# Packing Against a Helical Repressor: A Minibinder Case Study

## The surface being covered

The target was an ArsR/SmtB family transcription factor from Rhizobium, of which the chain shown may be one domain. The binder covered a largely apolar surface built from helices near both ends of that chain, with charged and polar residues around its rim. All structures and binding outcomes described here were computed, not measured, and whether any design truly binds is unknown.

Target sequence: MNEETAERAAGALSAMANPTRLSILMFLASQESPVSAIASHVGMSCSSTSQHLAKLRAQGLVTTRKAHQRVYYSCQSASVRALLEVLEEVLHMQ

The binder was a helical minibinder of 79 residues.

Starting binder sequence: SEEEEEEAKKKFVKLMKKLIKKLYKSKKSKYVNAVKAFFSVVLLNNKQFQKMDEKHQEEAIKKLADFIEKLIEKEEKKQ

Predicted structure:
């Protein structure tokens, strides 16, 4: 097993341990978006949102695609999407 | 209220103890701080979770803990 990969998994979990970053991931799990749309969704400035996106991108939790002179963010990780689904499930158990 | 928050925190820590102990026993202690932070954000400080009765809170913690444990195990084996 690769120690570097194991350290990355712990870092990814730590990056998700923030309410804003979690909200960003939930938004991006269903769609790709430029920073302006993400910022609107989470109610923050584009600058603050970009800082959160940088932390997520550093851990491989979001990726970027360039199109039409814009940068689009997405969350393509199957593990992250599965985790978000479980989280949503447990928060709506009744 | 401040008393309700403190009581909920105590119960949360108690239920998390089982997962934390498993992480130490399986030599996954490097995840402990990340897991504690994650569960605090997604459950302890979550309004939907705070509204659950004790039984449902316990089930939510157990279900998420079981999933996180499996996810960590899967990531460890992938390498």
């Amino acid at each position: 097993m690769n120690e570097e990969t194991a350290e990355r998994a712990a870092g990814a979990l730590s990056a998700m341990a923030n309410p804003t970053r979690l909200s960003i991931l939930m938004f991006l799990a269903s769609q790709e978006s430029p920073v302006s749309a993400i910022a609107s969704h989470v109610g923050m400035s584009c600058s603050s949102t970009s800082q959160h996106l940088a932390k997520l991108r550093a851990q491989g939790l979001v990726t970027t695609r360039k199109a039409h002179q814009r940068v689009y963010y997405s969350c393509q990780s199957a593990s992250v999407r599965a985790l978000l689904e479980v989280l949503e499930e447990v928060l709506h158990m009744q | 209220s401040e008393e309700e928050e403190e009581e909920a925190k105590k119960k949360f820590v108690k239920l998390m103890k089982k997962l934390i102990k498993k992480l130490y026993k399986s030599k996954k202690s490097k995840y402990v701080n990340a897991v504690k932070a994650f569960f605090s954000v997604v459950l302890l400080n979550n309004k939907q979770f705070q509204k659950m009765d004790e039984k449902h809170q316990e089930e939510a913690i157990k279900k998420l803990a079981d999933f996180i444990e499996k996810l960590i195990e899967k990531e460890e084996k992938k390498q």

Two binder helices did most of the work. From helix 2, Tyr31, Ala34, Phe38, Val41 and Val42 faced target residues from Ala6 to Leu22, with Leu83 and Leu87 nearby. From helix 4, Ala60, Lys63, Phe67 and Ile68 lay along target residues Ala82 to Val90. Binder loop residues Asn46 and Met52 reached target Leu91. Each candidate below is compared with the parent sequence, meaning the best design up to that point.

## The rim and the start of helix 2

The first candidate carried K30F + L71V. Binder Lys30, on helix 2, formed a salt bridge with target Glu3, while Leu71, on helix 4, made only slight contact with target Ser79. The candidate scored far below the parent, which was kept, and the model gave no reliable placement. Phe30 could not keep the charge pairing, a likely part of the loss, though L71V was not tested separately.

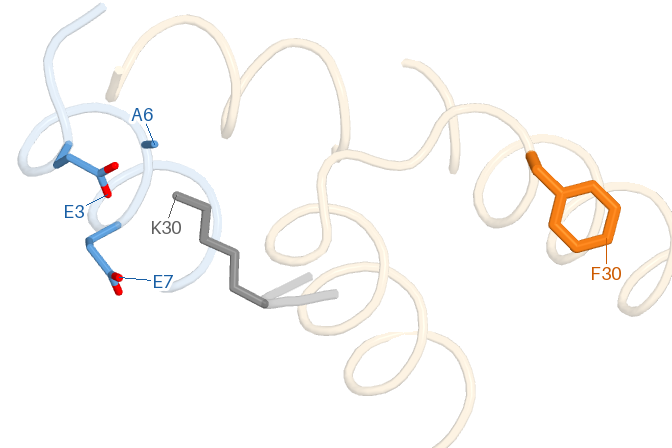
Binder substitution K30F near target Glu3, Ala6 and Glu7, laid onto the parent pose, with the old side chain gray, the new one orange and target residues blue. Throughout, dashed lines are the polar contacts of just the one model drawn; some don't hold up in repeat predictions, and the text doesn't count them.

Next came A34V + H56N. Ala34 sat on helix 2 against target Leu13, and His56 lay at the start of helix 4 against target Gln94. The modelled interaction became far weaker, with no dependable pose, so the parent stayed. Val is bulkier than Ala, and crowding at position 34 may have contributed.

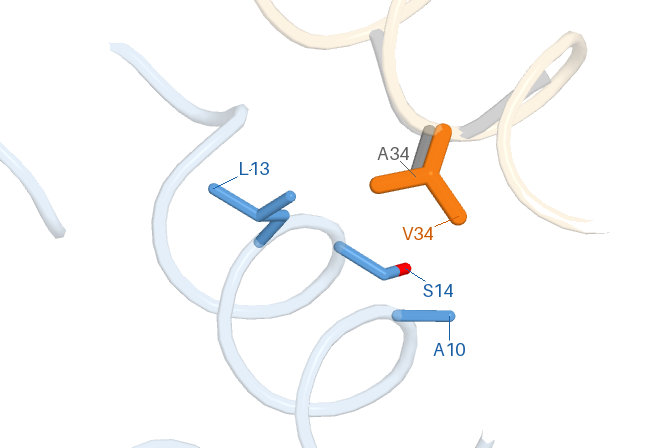
Binder substitution A34V beside target Ala10, Leu13 and Ser14.

The following candidate combined M52F + Q79L. Met52, in a loop, touched target Leu91; Gln79, at the binder's last position, lay against target Met1, Asn2 and Thr5. This pair also scored far below the parent, which remained in place. With no trustworthy complex to inspect, the contacts could not show which substitution mattered.

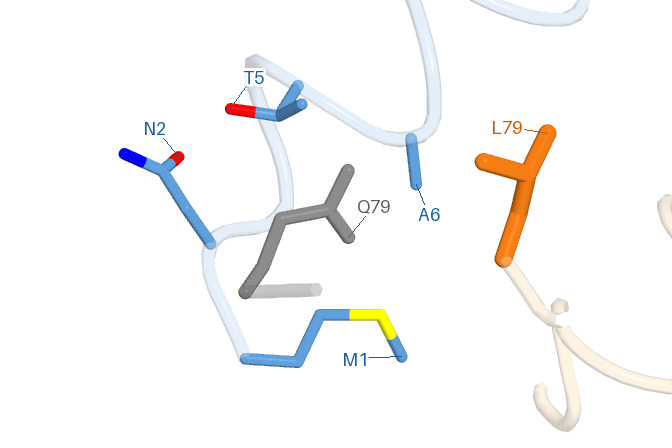
Binder substitution Q79L near target Met1, Asn2, Thr5 and Ala6, laid onto the parent pose.

K30I + V42A returned to helix 2. Lys30 still paired with target Glu3, and Val42 packed against target Leu22 and Leu87. The modelled interaction was again far weaker, its pose unresolved, and the parent was retained. Ile30, like Phe30 before it, carried no positive charge to offer Glu3, which may explain part of the drop.

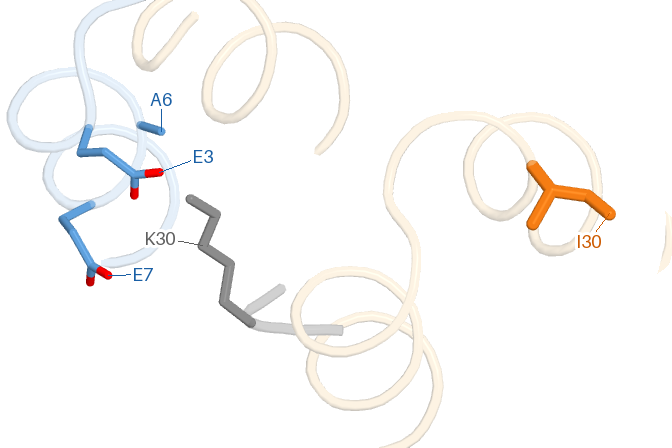
Binder substitution K30I near target Glu3, Ala6 and Glu7, laid onto the parent pose.

## The middle of helix 2

V41A + V42A trimmed two neighboring side chains. Val41 had packed on target Ala17, Asn18 and Pro19, and Val42 on target Leu22 and Leu87. This candidate scored far above the parent and replaced it. Ala41 kept Ala17 and Asn18, Ala42 kept Leu87, and binder Phe38 gained Leu22 while giving up Ala17. Binder Glu59 lost its contact with target Met93. The smaller side chains may have let the helix settle better, with Phe38 taking over at Leu22; the two substitutions were not separated.

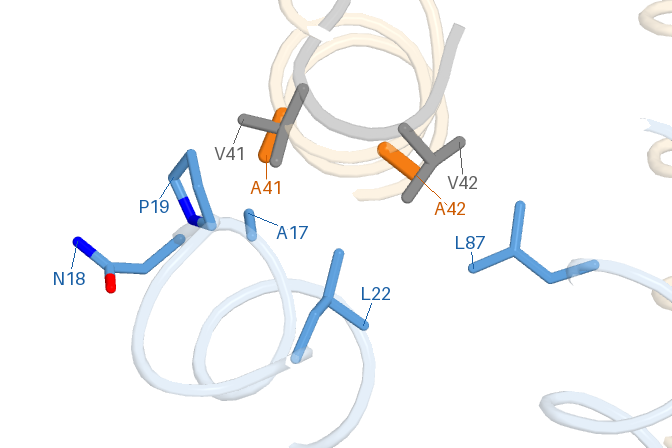
Binder substitutions V41A and V42A facing target Ala17, Asn18, Pro19, Leu22 and Leu87.

With both alanines in the parent, A41L + L64I was tried. Ala41 touched target Ala17 and Asn18; Leu64, on helix 4, packed on target Leu87. The result fell far below the parent, which was unchanged, and no convincing pose emerged. Leu41 put back bulk where the smaller Ala had just been accepted, a plausible source of trouble, although L64I may have contributed.

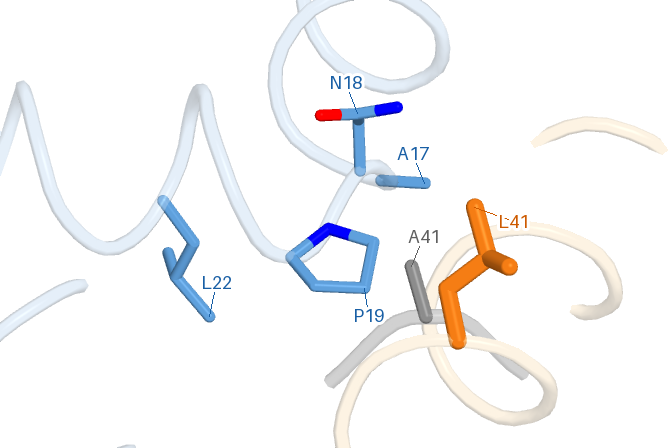
Binder substitution A41L beside target Ala17, Asn18, Pro19 and Leu22.

K27V + A34T came next. Lys27, in the loop before helix 2, lay against target Met1, and Ala34 now packed on target Ala10. The modelled interaction weakened greatly and its geometry was uncertain, so the parent was kept. Thr is larger and more polar than Ala, which may have suited this close apolar contact poorly.

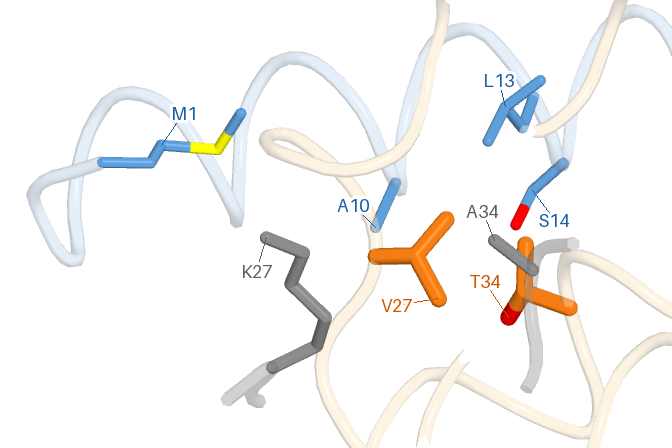
Binder substitutions K27V and A34T near target Met1, Ala10, Leu13 and Ser14.

F38M + E76M altered both long helices. Phe38 filled a pocket lined by target Leu13, Met16, Leu22 and Leu83. Glu76, near the end of helix 4, touched target Met1 and Thr5 and hydrogen-bonded to Asn2, including its backbone. The candidate scored far below the parent, which stayed, and the model could not place it securely. Met38 lacked the aromatic ring and Met76 the carboxylate; either loss could have mattered.

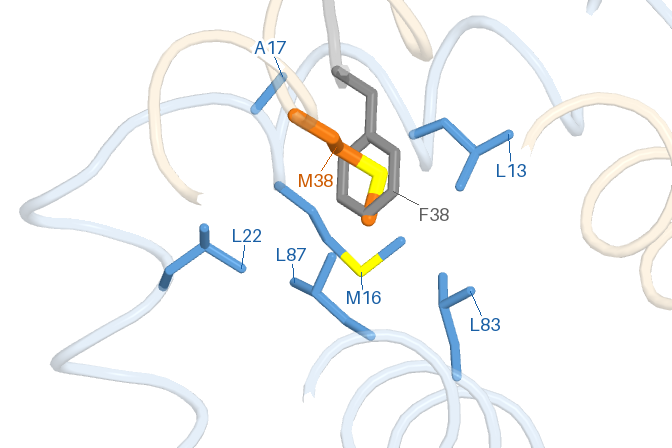
Binder substitution F38M among target Leu13, Met16, Ala17, Leu22, Leu83 and Leu87.

## Helix 4 along the target's hydrophobic ridge

F67E + L71D placed two acidic residues on helix 4. Phe67 had packed on target Ala82, Leu83 and Val86, and Leu71 on target Ser79 and Leu83. The modelled interaction was far weaker, without a credible pose, and the parent remained. Negative charge is a poor match for such an apolar patch, the likely reason here.

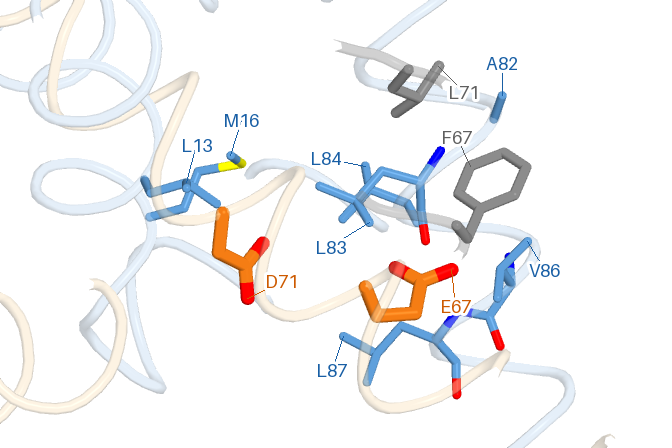
Binder substitutions F67E and L71D near target Leu13, Met16, Ala82, Leu83, Leu84, Val86 and Leu87, laid onto the parent pose.

K63N + F67W followed. Lys63 made a salt bridge with target Glu89 and packed on target Val90, while Phe67 held its place against Ala82, Leu83 and Val86. This candidate, too, scored far below the parent and did not displace it; its pose was unsettled. Asn63 could not supply the lost positive charge, and Trp67 was larger than Phe, so both changes are suspects.

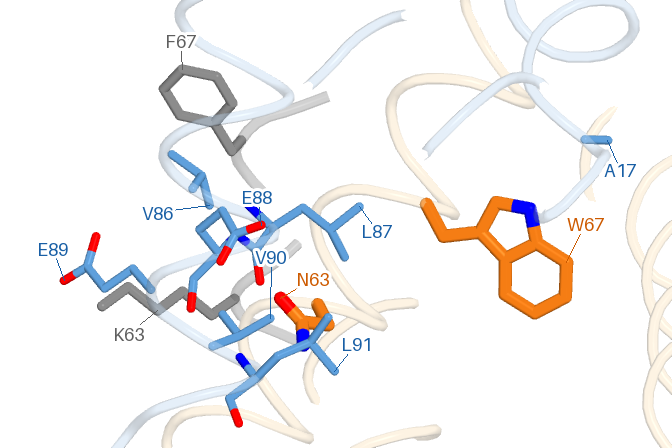
Binder substitutions K63N and F67W near target Ala17 and Val86 through Leu91, laid onto the parent pose.

N45F + L71M paired a loop residue with one on helix 4. Asn45 had no steady contact with the target; Leu71 packed on target Ser79 and Leu83. The modelled interaction dropped far below the parent's, the parent was kept, and the binding pose was unclear. The contacts offered no firm explanation.

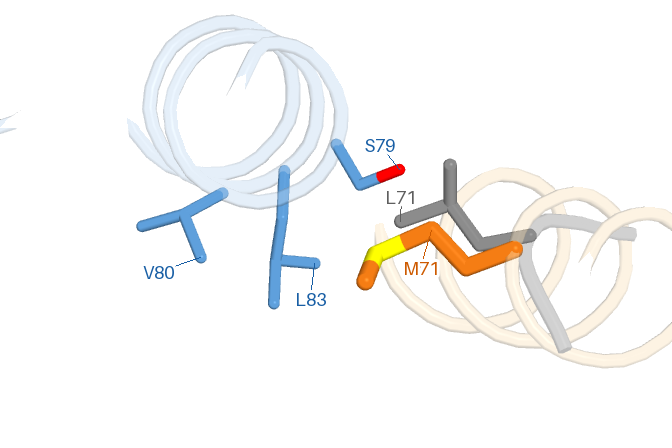
Binder substitution L71M near target Ser79, Val80 and Leu83, laid onto the parent pose.

## The target's far end and the neighboring helix

Q48N + H56I lay toward the carboxy-terminal end of the target. Gln48, on the short helix 3, only grazed target Leu91, and His56 only grazed target Met93. This candidate scored above the parent and became the new one. Asn48 formed a hydrogen bond with target His92, and Ile56 packed on target Met93 and Gln94. An apolar side chain at position 56 probably suited Met93, but the two contributions could not be divided.

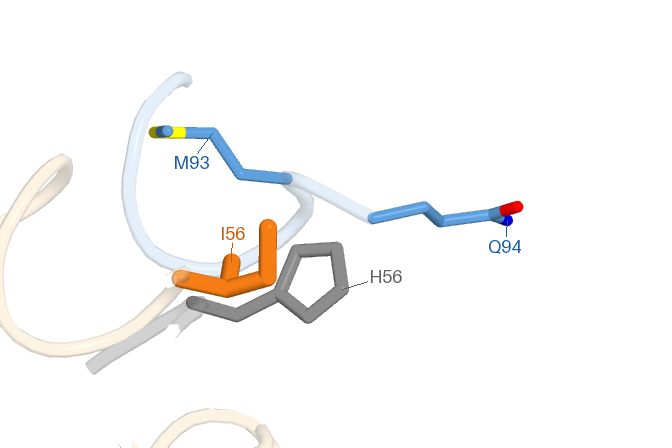
Binder substitution H56I beside target Met93 and Gln94.

L64F + E75D then altered helix 4. Leu64 packed on target Val86, Leu87 and Val90, and Glu75 hydrogen-bonded to target Ser79. The modelled interaction became far weaker, the complex was poorly defined, and the parent held. Phe64 may have been too large for its site, and Asp75, being shorter, may have missed Ser79.

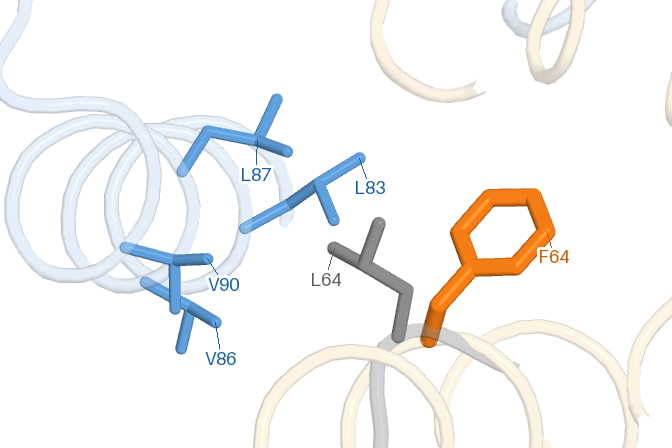
Binder substitution L64F among target Leu83, Val86, Leu87 and Val90.

Y31D + I68V touched both helices. Tyr31 packed on target Met1, Ala9 and Leu13; Ile68 packed on target Leu13 and Leu83. The outcome was far below the parent, which was retained, and no reliable complex formed in the model. Asp31 replaced a broad aromatic side chain with a small charged one, a likely poor fit among apolar neighbors.

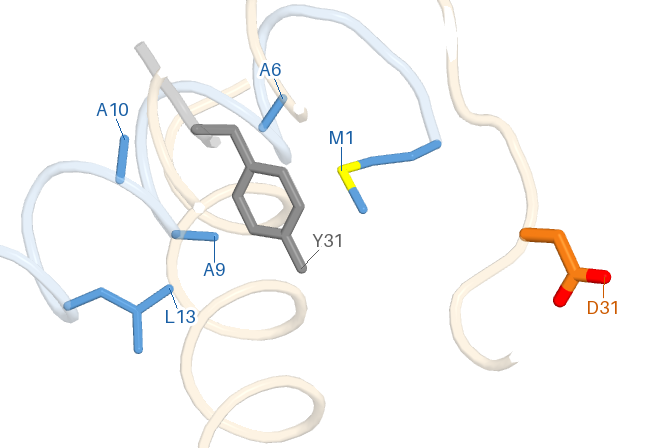
Binder substitution Y31D near target Met1, Ala6, Ala9, Ala10 and Leu13, laid onto the parent pose.

K27M + F67M came after it. Lys27 had only a marginal contact with target Met1, whereas Phe67 still packed on Ala82, Leu83 and Val86. The candidate scored far below the parent, leaving it in place, with its pose in doubt. Met67 was apolar but not aromatic, so loss of the ring is a reasonable suspicion.

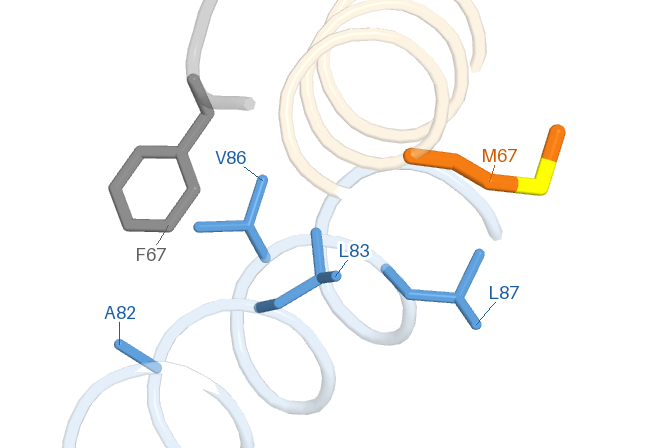
Binder substitution F67M near target Ala82, Leu83, Val86 and Leu87, laid onto the parent pose.

F38M + E69H tested the helix 2 pocket with a different partner. Phe38 packed on target Leu13, Met16, Leu22 and Leu83, while Glu69 only brushed target Met1. The modelled interaction again weakened greatly, no firm pose appeared, and the parent stayed. F38M was common to both candidates at this site, which makes the lost aromatic ring a stronger suspect, though still not an isolated one.

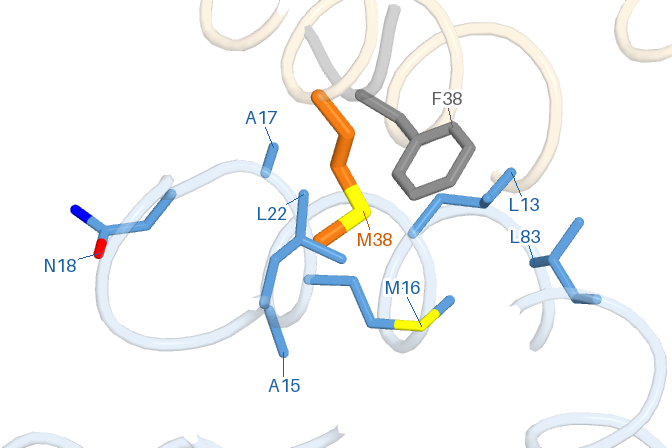
Binder substitution F38M near target Leu13, Met16, Ala17, Leu22 and Leu83, laid onto the parent pose.

## The periphery revisited

K30E + E69L changed two lightly engaged residues. Lys30 by now made only a fleeting contact with target Ala10, and Glu69 a similar one with target Met1. The candidate scored below the parent, a plain rather than a large drop, and was not carried forward. Glu30 kept the faint Ala10 contact, Leu69 had no steady one, and binder Asn48 lost its hydrogen bond to His92. Reversing the charge at position 30, close to acidic target residues, may have been unfavorable.

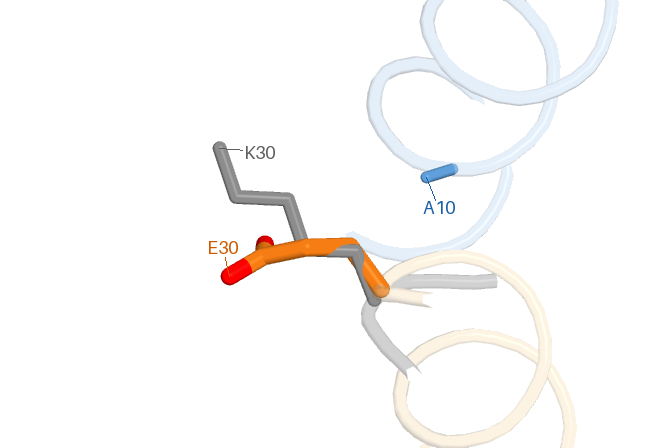
Binder substitution K30E beside target Ala10.

L44V + Q50L changed one loop residue and one on helix 3, neither in steady contact with the target. The modelled interaction grew stronger, and this candidate became the parent. Val44 and Leu50 still touched nothing on the target. Elsewhere in the binder, Phe49 gained Leu91, Met52 gained His92 and Lys63 gained Val86, while Asn48 lost its hydrogen bond to His92 and Glu76 its side-chain contacts with Asn2. Any benefit was therefore indirect, and the contacts do not show how it arose.

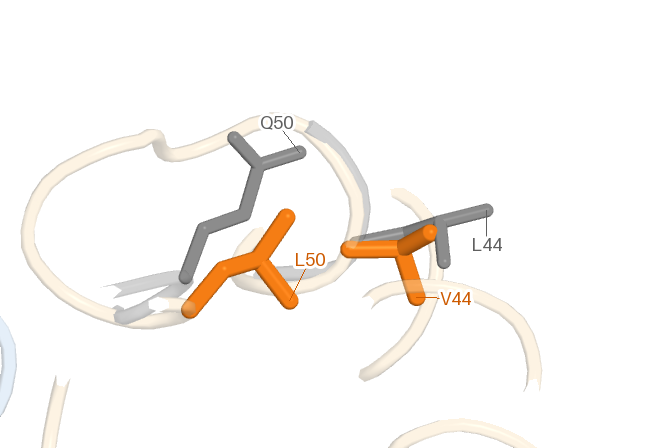
Binder substitutions L44V and Q50L, with no target residue close enough to be drawn.

K30Y + A34L returned to the first turns of helix 2. Lys30 still barely met target Ala10, and Ala34 packed closely on it. The result was far below the parent, which was kept, and the model settled on no dependable pose. Leu34 was much larger than Ala, so crowding is again plausible, with K30Y a possible contributor.

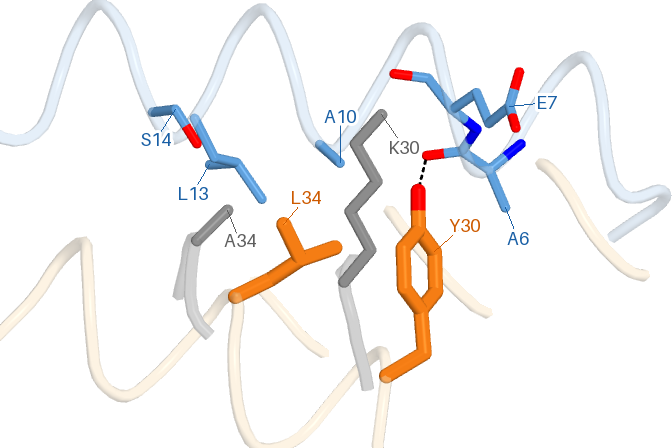
Binder substitutions K30Y and A34L near target Ala6, Glu7, Ala10, Leu13 and Ser14.

## The assembled interface

The overall best was the parent that carried V41A, V42A, Q48N, H56I, L44V and Q50L. It scored far above the starting design, and its interface was modelled with confidence.

Final binder sequence: SEEEEEEAKKKFVKLMKKLIKKLYKSKKSKYVNAVKAFFSAALVNNKNFLKMDEKIQEEAIKKLADFIEKLIEKEEKKQ

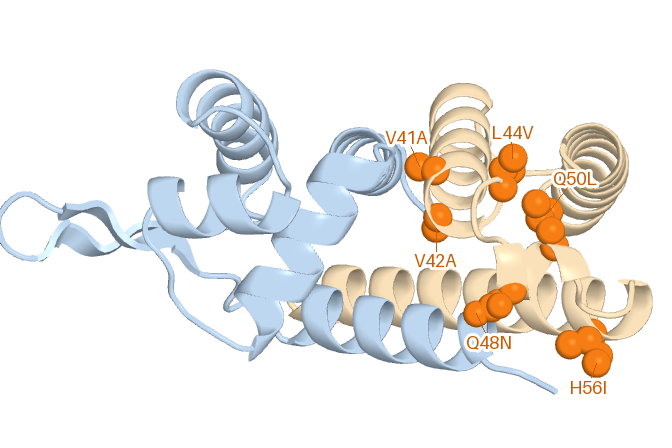
The whole final complex, with the target pale blue, the binder pale orange and the side chains that differ from the start shown as orange spheres.

## What this target wants from a binder

The predictions favored an apolar core carried by two binder helices. On helix 2, Phe38 appeared to need its aromatic ring among target Leu13, Met16, Leu22 and Leu83. Small residues were favored around it: Val, Thr and Leu at position 34 all came with large losses, and Ala41 and Ala42 arrived together with a large gain. Ala42 also appeared in a losing pair, so it was not sufficient by itself. Tyr31 was best left aromatic beside target Met1, Ala9 and Leu13.

On helix 4, Phe67 was favored over Glu, Trp and Met against target Ala82, Leu83 and Val86. Leu was favored at positions 64 and 71, where every replacement tried accompanied a large loss. Ile56 suited target Met93 and Gln94, apparently better than His.

At the rim, the predictions favored positive charge facing the target's acids: Lys63 beside Glu89 and, in the final model, Lys28 beside Glu3. Every replacement of Lys30 scored lower, although its direct contact had become faint. Glu75 and Glu76 were best kept for their hydrogen bonds to target Ser79 and Asn2.

What to avoid, then, is acid or added bulk within the apolar core, and loss of the charged and polar partners around it. These lessons remain provisional, because substitutions were always made in pairs and no single change was isolated.